# Fitting a nanobody to a TerB family protein

A phenylalanine sits on a helix of this target with leucines on one side and glutamates on the other, so a binder approaching it meets both oily surface and negative charge. The target is a TerB family tellurite resistance protein from a Myxococcales bacterium, or possibly one domain of it.

Target: MTDATQSSGGLTPEVIDVFARGLYHLANVDGIDAREERLIQEFLEETGSDLTLEALKGSAFSPVEAAMVLETSHIRRVFVKAAVAMVRADGVYSDAERHAIGELADAFDMSNAEFGDIEQEAARVSLD

Starting nanobody: EVQLVESGGGLVQAGGSLRLSCVASGIGPNLAAAAWYRQPPGNERDWVATIFWIVTDYADSVKGRFTVSRDNAKNTLYLQMNSLEPEDTATYYCWDNLKGIWGQGTLVTVSS

Computed backbone of the complex, before any changes:
Amino acid sequence: MTDATQSSGGLTPEVIDVFARGLYHLANVDGIDAREERLIQEFLEETGSDLTLEALKGSAFSPVEAAMVLETSHIRRVFVKAAVAMVRADGVYSDAERHAIGELADAFDMSNAEFGDIEQEAARVSLD
Amino acid sequence: EVQLVESGGGLVQAGGSLRLSCVASGIGPNLAAAAWYRQPPGNERDWVATIFWIVTDYADSVKGRFTVSRDNAKNTLYLQMNSLEPEDTATYYCWDNLKGIWGQGTLVTVSS
Repeated sequence: MTDATQSSGGLTPEVIDVFARGLYHLANVDGIDAREERLIQEFLEETGSDLTLEALKGSAFSPVEAAMVLETSHIRRVFVKAAVAMVRADGVYSDAERHAIGELADAFDMSNAEFGDIEQEAARVSLD
Repeated sequence: EVQLVESGGGLVQAGGSLRLSCVASGIGPNLAAAAWYRQPPGNERDWVATIFWIVTDYADSVKGRFTVSRDNAKNTLYLQMNSLEPEDTATYYCWDNLKGIWGQGTLVTVSS
């Protein structure tokens, strides 16, 4: 079992791009709503990304690509937690959303127990 | 160029509390993806807590006792440390994940 490893450098534009594309496509599993759009726009602004929601709409995403870019257990855990927190923004965490995020957790080699813990933690996130 | 300056460390009795601050300076997004690490005397630097966008995450050893937070208007990252134990003794470092920059550290000593 691996705790988060000490980073030797900062987040790359490639990592931020994968986060943005993944967040959009996971939010869009049941059709993206305005709250999720606002949250993703906030993410883009906070990270200084040049991406737009329109660019994300036309983009592709796969759990395999995400696993290739997000190489540490720490960043993978952060991404899965962020995804669950975001899709719960309207108070509903659908089976389709959970399934899609679960496939991502599987690609990240997360155990079912770890994923469940992350889901419980994400349920307590307060969204502005 | 971002520079990070930690403060708030000191000597505290076991069971006590401390609040650490990390002030970022420089142009651009600061502390958008940020973390606290700690280095116990004679040991490696260990991850403590992360804040990124809408989520926080914690090392198991500090869950329930430590809280990371951020004030974007002040470009400041905080670590509230409660129920401190002697094992929490370490130099605490702020890390800006987006910029890849460490602070200089602040020493926390927890006495029994």

All structures and effects here come from computation, with none measured by experiment. Numbering runs sequentially along each chain and follows no antibody scheme.

That phenylalanine is the target's F43. The site also takes in a loop around L11, a helix running from H74 to A82, and the tail around L127. In each round, a script makes replacements in the nanobody's best version so far, the current lead.

## Round 1: What comes of T to G at position 50 and L to T at position 98?

T50, in CDR2, hydrogen-bonds to the target's H74 and packs against it. L98, in CDR3, rests on target L11.

Prediction: The pair is expected to reduce affinity sharply, so the starting design stays. G50 has no steady contact, T98 only grazes L11, and binder N97 loses its backbone hydrogen bond to L11. Trimming both side chains probably loosens the fit.

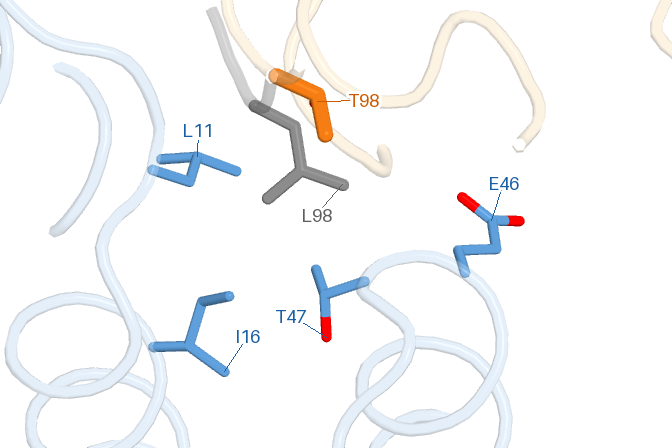
L to T at position 98 near target L11 and T47, with the old side chain gray, the new one orange and target residues blue. These views use one predicted model apiece and draw its polar contacts as dashes; some don't hold up in repeat predictions, and the text doesn't count them.

## Round 2: How does D to R at position 57 fare?

D57, in CDR2, forms a salt bridge with the target's R77, though it also lies near the like-charged E121.

Prediction: The variant is less likely to bind, by the model, and is dropped. R57 gains a hydrogen bond to target H74 and packs on R77 and V78, but facing one arginine with another likely turns attraction into repulsion.

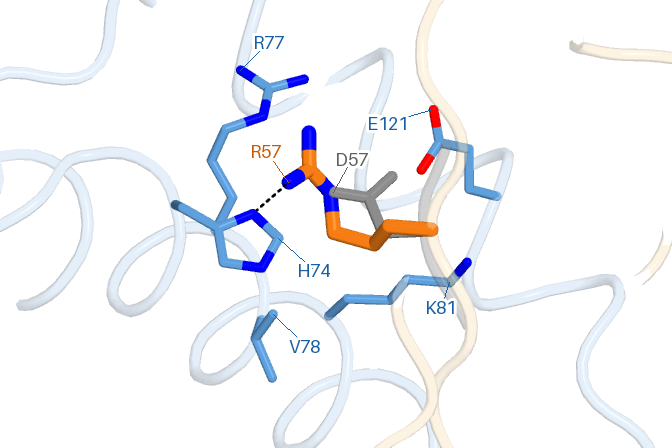
D to R at position 57, with target H74, R77 and V78.

## Round 3: What does V to T at position 55 do?

V55, in CDR2, lies against the target's K81 and A82.

Prediction: This replacement is predicted to weaken binding and is not kept. Threonine has nearly valine's shape and touches the same residues, but its hydroxyl may be costly to bury. The backbone bond from binder N97 to target L11 also disappears.

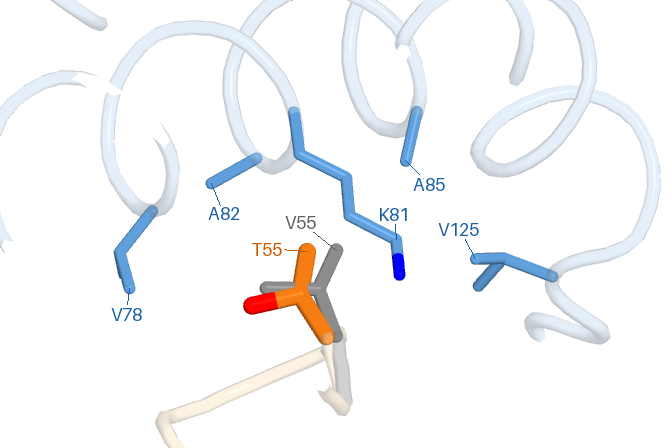
V to T at position 55, beside target K81 and A82.

## Round 4: What follows from F to R at position 52 and G to K at position 100?

F52, in CDR2, nestles among the target's L11, F19, F43, T47 and V78. G100, in CDR3, skims target G9 and G10.

Prediction: The design ranks far lower and is set aside. The model cannot place it reliably, leaving no contacts to interpret. Burying a charge in that oily hollow is a plausible cause, though the lysine may contribute.

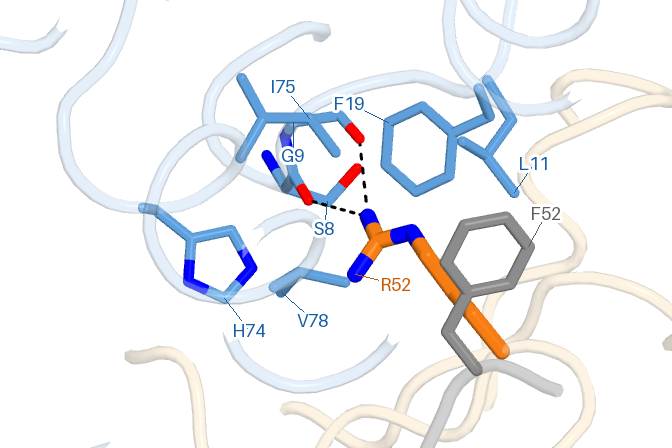
F to R at position 52, with target L11, F19 and V78.

## Round 5: What about T to P at position 56, W to D at 95 and L to F at 98?

The backbone of T56, in CDR2, hydrogen-bonds to target K81. In CDR3, W95 covers target S7 and G9, and L98 touches L11.

Prediction: Together they are expected to reduce affinity, and the lead is unchanged. P56 and F98 keep the old contacts, but D95 finds no steady partner. The nanobody shifts and CDR2 sheds some packing, which may explain the decline.

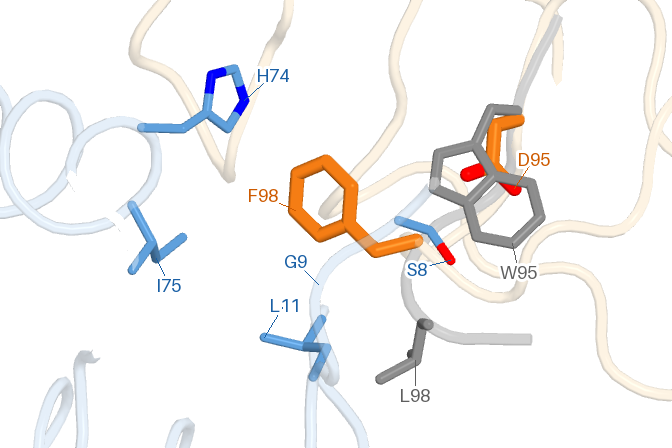
L to F at position 98 and W to D at 95 near target G9 and L11, with the old binder laid onto the new pose.

## Round 6: Where do W to V at position 53, W to Y at 95 and L to N at 98 take the design?

W53, in CDR2, spans the target's L23, L39, F43, A82 and M86 and hydrogen-bonds to the L39 backbone. W95 and L98 sit on the target loop, at S7, G9 and L11.

Prediction: Binding is predicted to weaken greatly, so none is retained. Y95 hydrogen-bonds to target G9 and N98 still meets L11, but V53 reaches only F43 and E46. Valine seems too small for the tryptophan's space.

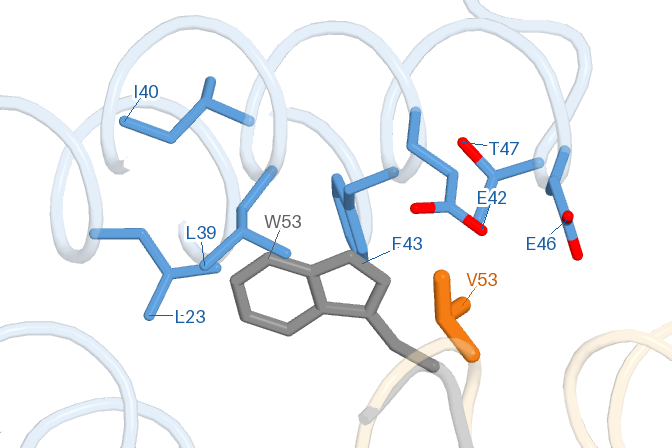
W to V at position 53, with target L23, L39, F43 and E46.

## Round 7: What is the effect of F to A at position 52 with L to T at position 98?

F52 occupies the hollow lined by target L11, F19, F43 and V78, while L98 leans on L11.

Prediction: By the model, this version is much less likely to bind, and it is discarded. The nanobody moves, T98 hydrogen-bonds to the target's T47 backbone, and A52 just brushes L11 and V78. An emptied hollow is a likely contributor.

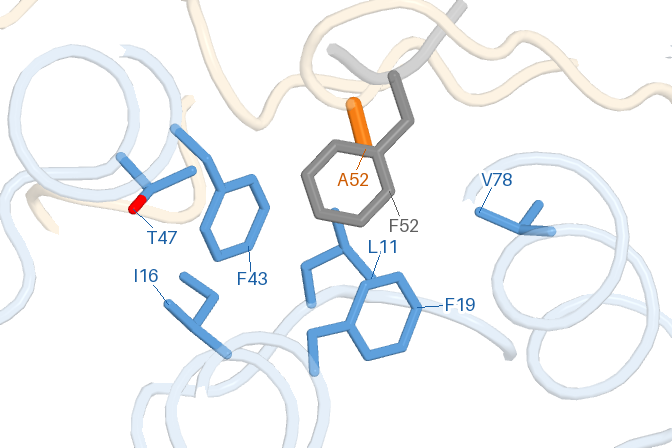
F to A at position 52, among target L11, F19, F43 and V78.

## Round 8: How do I to D at position 54, D to E at 57 and N to Y at 97 play out?

In CDR2, I54 packs on target A85, M86 and L127, and D57 pairs with R77. N97, in CDR3, touches target L11 and bonds to it backbone to backbone.

Prediction: The trio is expected to enhance affinity and becomes the current lead. The longer E57 forms salt bridges with both R77 and K81 of the target. Y97 keeps the backbone bond, adds packing on G9 and I75, and hydrogen-bonds to H74 as binder T50 lets go. These gains probably outweigh D54's lost packing and its nearness to target D128, though no replacement can take sole credit.

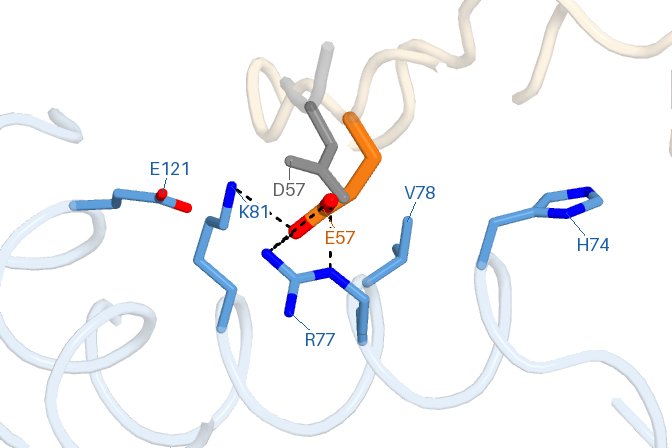
D to E at position 57, with target R77, V78 and K81.

## Round 9: What happens with E to D at position 57, Y to D at 97 and L to H at 98?

E57 bridges target R77 and K81, and Y97 engages G9, L11, H74 and I75. L98 now touches L11, I16 and T47.

Prediction: The result ranks far lower, and the current lead stands. D57 no longer reaches target K81, D97 loses the hydrogen bonds and I75, and H98 retains only T47. Much of the previous round's new contact is gone, which probably accounts for the fall.

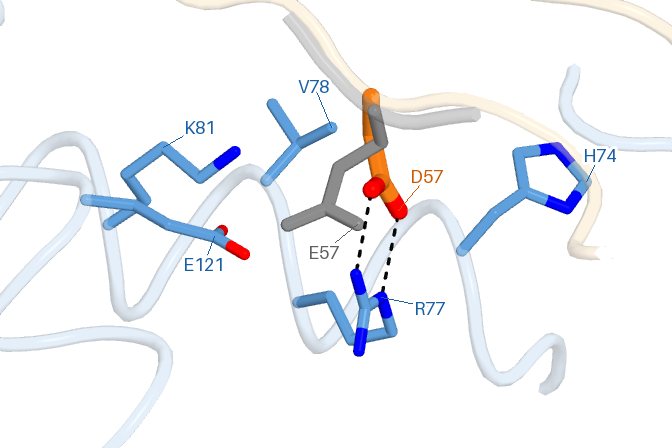
E to D at position 57, facing target R77 and K81.

## Round 10: What do W to R at position 53 and E to Y at position 57 bring?

W53 lies on target L23, L39, F43, A82 and L127, and E57 holds its salt bridges to R77 and K81.

Prediction: A large loss of affinity is expected, and neither goes forward. R53 pairs with the target's E42 and E46 but leaves the hydrophobic patch, while Y57 packs on H74, R77 and I118 without a charge. The new salt bridges apparently cannot repay both losses.

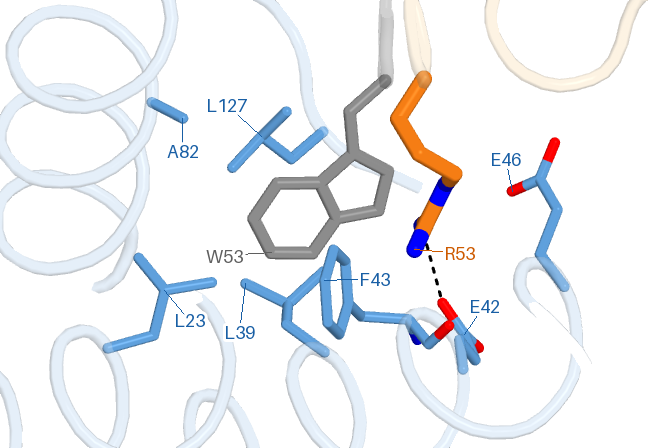
W to R at position 53, with target L39, E42, F43 and E46.

## Round 11: How does the target receive A to F at position 32?

A32, in CDR1, makes only glancing contact with target E46.

Prediction: Predicted binding strengthens, making this the current lead. F32 packs on target F43, E46 and T47, while binder F52 gives up T47 and W53 gives up A82. The ring likely covers helix surface that alanine is too short to reach.

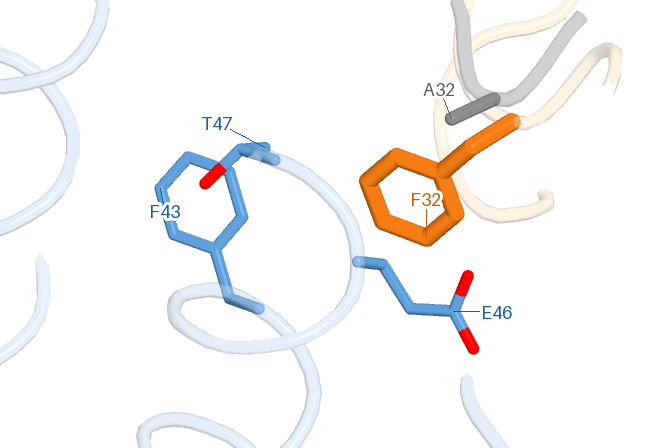
A to F at position 32, against target F43, E46 and T47.

## Round 12: What results from W to L at position 53 and L to M at position 98?

W53 contacts the target's L23, L39, F43 and L127, and L98 contacts L11, I16 and T47.

Prediction: The model finds binding much less likely, so the pair is dropped. M98 keeps leucine's partners, whereas L53 hardly touches even L127. This points to position 53, where being hydrophobic seems insufficient without tryptophan's breadth.

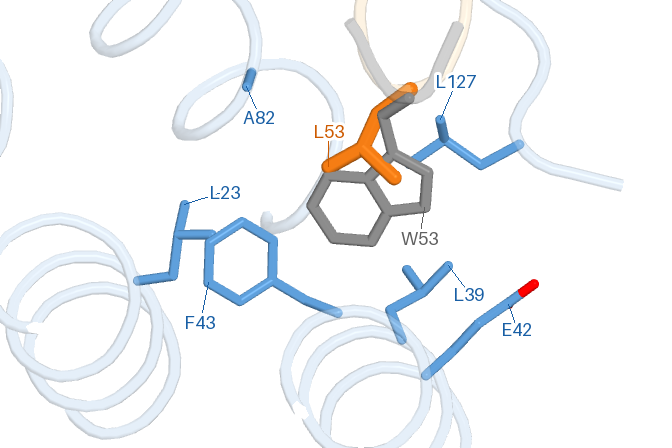
W to L at position 53, with target L23, L39, F43 and L127.

## Round 13: What about F to Y at position 52 and D to G at position 54?

F52 packs on target L11, F19, F43 and V78. D54 only skirts the target's tail, from V125 to D128.

Prediction: This design ranks far below the current lead, which stays. Y52 has the same partners and G54 remains peripheral, so the contacts do not explain the drop. A buried hydroxyl or a floppier loop could be responsible.

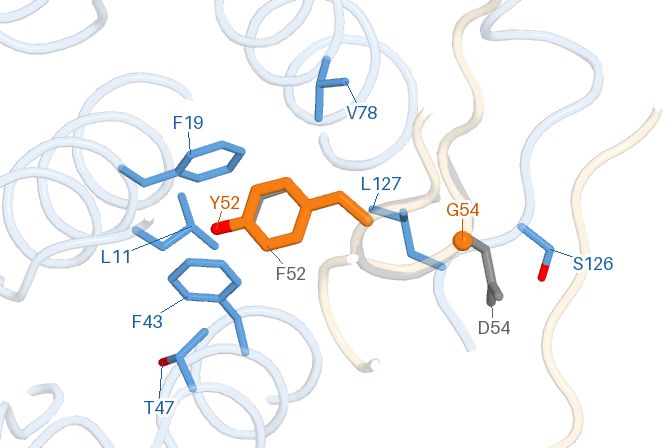
F to Y at position 52 and D to G at 54, with target F19, F43, V78 and L127.

## Round 14: What do A to M at position 34 and F to I at position 52 do together?

A34, in CDR1, has no steady target contact. F52 sits among target L11, F19, F43 and V78.

Prediction: They are expected to enhance affinity, and both join the current lead. M34 also stays off the target, and I52 touches only L11 and V78. Elsewhere, binder N30 gains a hydrogen bond to the target's E46 backbone and W53 regains A82. The loops may settle better around a compact hydrophobic residue, but the two effects cannot be separated.

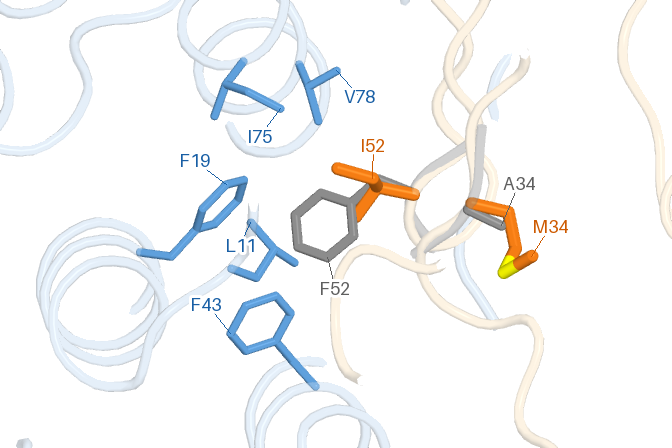
F to I at position 52 and A to M at 34, with target L11, F43 and V78.

## Round 15: How does E to L at position 57 compare?

E57 packs on target R77 and V78 and forms salt bridges with R77 and K81.

Prediction: Leucine is predicted to weaken binding, so glutamate remains. L57 packs on target H74, R77 and V78 but cannot pair with a charge. As with arginine in round 2, losing the acid is the likely cost.

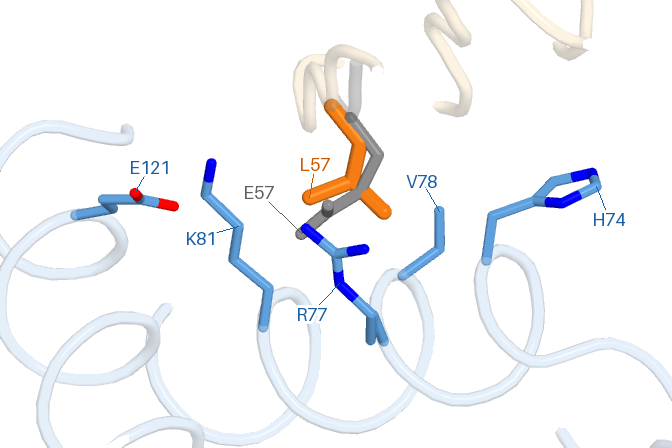
E to L at position 57, with target H74, R77, V78 and K81.

## Round 16: What does F to S at position 32 change?

F32 lies across the target's F43, E46 and T47.

Prediction: Serine ranks lower and is not adopted. It hydrogen-bonds to target E46 but gives up the packing. Together with round 11, this suggests that covering the surface is worth more than an exposed polar contact.

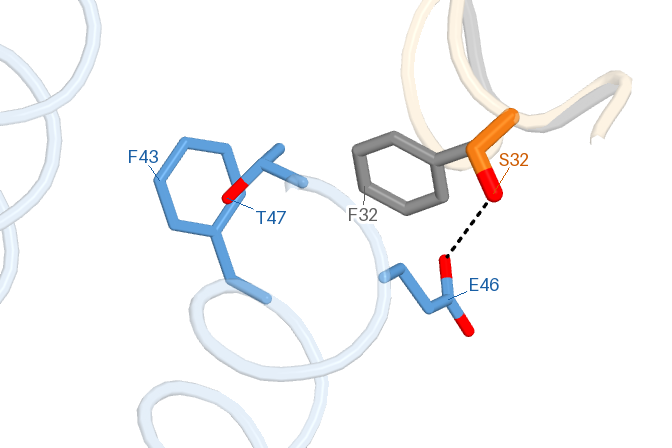
F to S at position 32, near target F43, E46 and T47.

## Round 17: What comes of N to L at position 30, A to V at 33 and L to S at 98?

In CDR1, N30 hydrogen-bonds to the target's E46 backbone and A33 grazes L11. L98 rests on target L11 and T47.

Prediction: Expected affinity falls steeply, and the current lead holds. The nanobody repositions, with L30 and S98 bonding through their backbones to target E46. V33 takes over F43 and T47 from binder F32, and S98 leaves L11. The rearranged fit is presumably poorer despite its new contacts.

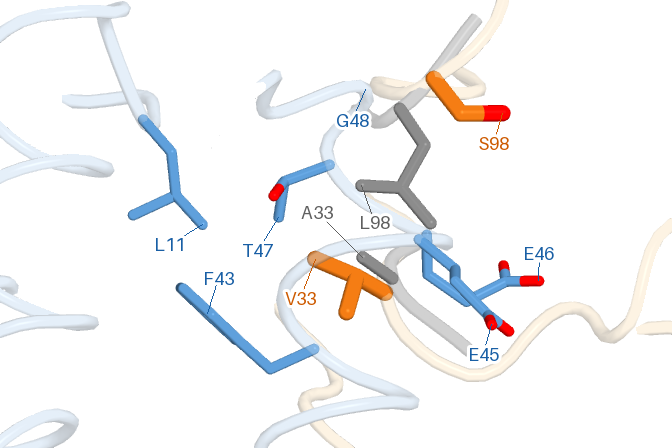
L to S at position 98 and A to V at 33 near target F43, E46 and T47, with the old binder laid onto the new pose.

## Round 18: How do A to G at position 33, T to L at 50 and L to R at 98 fare?

A33 brushes target L11, T50 now only skims H74 and V78, and L98 packs on L11 and T47.

Prediction: The combination is less likely to bind, by the model, and is left behind. G33 still grazes target L11, L50 packs on H74 and V78, and R98 adds a hydrogen bond to T47. Binder E57 loses V78, however, and framework K63 loses its salt bridge to target E121. Those losses may matter, but the cause is unclear.

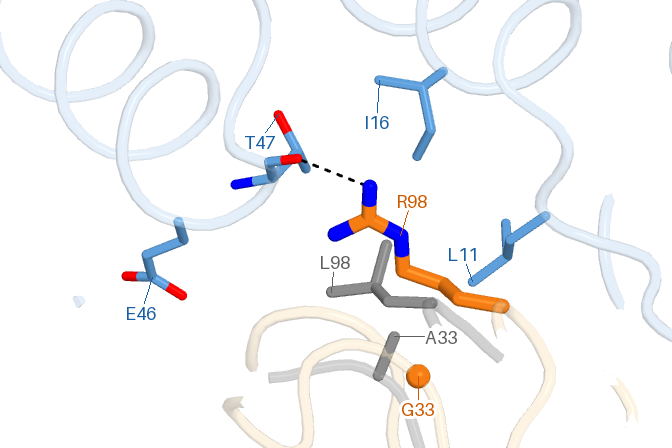
L to R at position 98 and A to G at 33, with target L11 and T47.

## Round 19: What follows from I to S at position 52, Y to N at 97 and L to F at 98?

I52 touches target L11 and V78. Y97 packs on G10, L11 and I75 and hydrogen-bonds to L11 and H74, while L98 meets L11 and T47.

Prediction: Binding is predicted to weaken drastically, so the lead is retained. No dependable arrangement of the complex emerges. All three positions border target L11, and altering them together may remove an anchor.

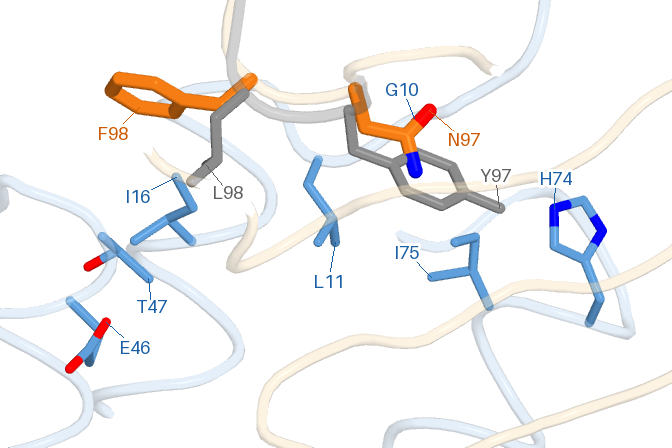
Y to N at position 97 and L to F at 98, with target L11, H74 and I75.

## The best design and what the target wants

The lead from round 14 is the best overall, ranking far higher than the start, with a confidently predicted interface. It carries A to F at position 32, A to M at 34, F to I at 52, I to D at 54, D to E at 57 and N to Y at 97.

Best design: EVQLVESGGGLVQAGGSLRLSCVASGIGPNLFAMAWYRQPPGNERDWVATIIWDVTEYADSVKGRFTVSRDNAKNTLYLQMNSLEPEDTATYYCWDYLKGIWGQGTLVTVSS

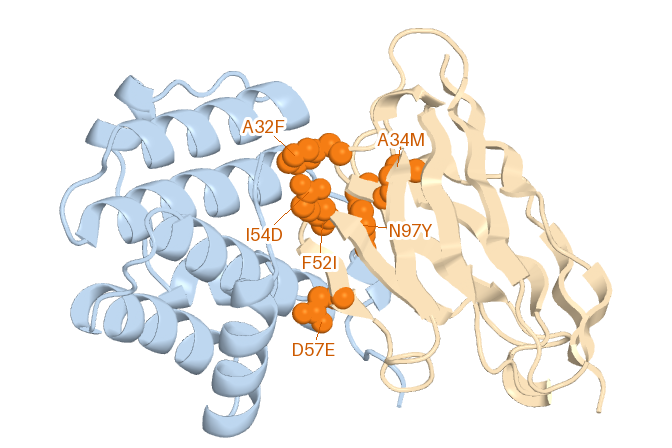
The whole final complex, with the target pale blue, the binder pale orange and side chains that differ from the start as orange spheres.

The predictions favor hydrophobic cover around the target's F43 and L11. That means tryptophan at binder position 53, reaching L23, L39 and F43, and a large ring at 32, across F43, E46 and T47. Position 52 suits a hydrophobic residue such as isoleucine. Tyrosine at 97 and leucine at 98 flank target L11, with the tyrosine also bonding to H74. Of these, only position 32 is tested alone, so the other preferences are less certain.

Along the target's basic helix, the predictions favor valine at binder position 55 and an acid at 57, apparently best as a glutamate long enough to reach both R77 and K81.

They argue against shrinking 32 or 53, putting a tiny or polar residue at 52, adding a hydroxyl at 55, and making 57 neutral or positive. On this surface, a new hydrogen bond or salt bridge seldom appears to make up for lost hydrophobic packing.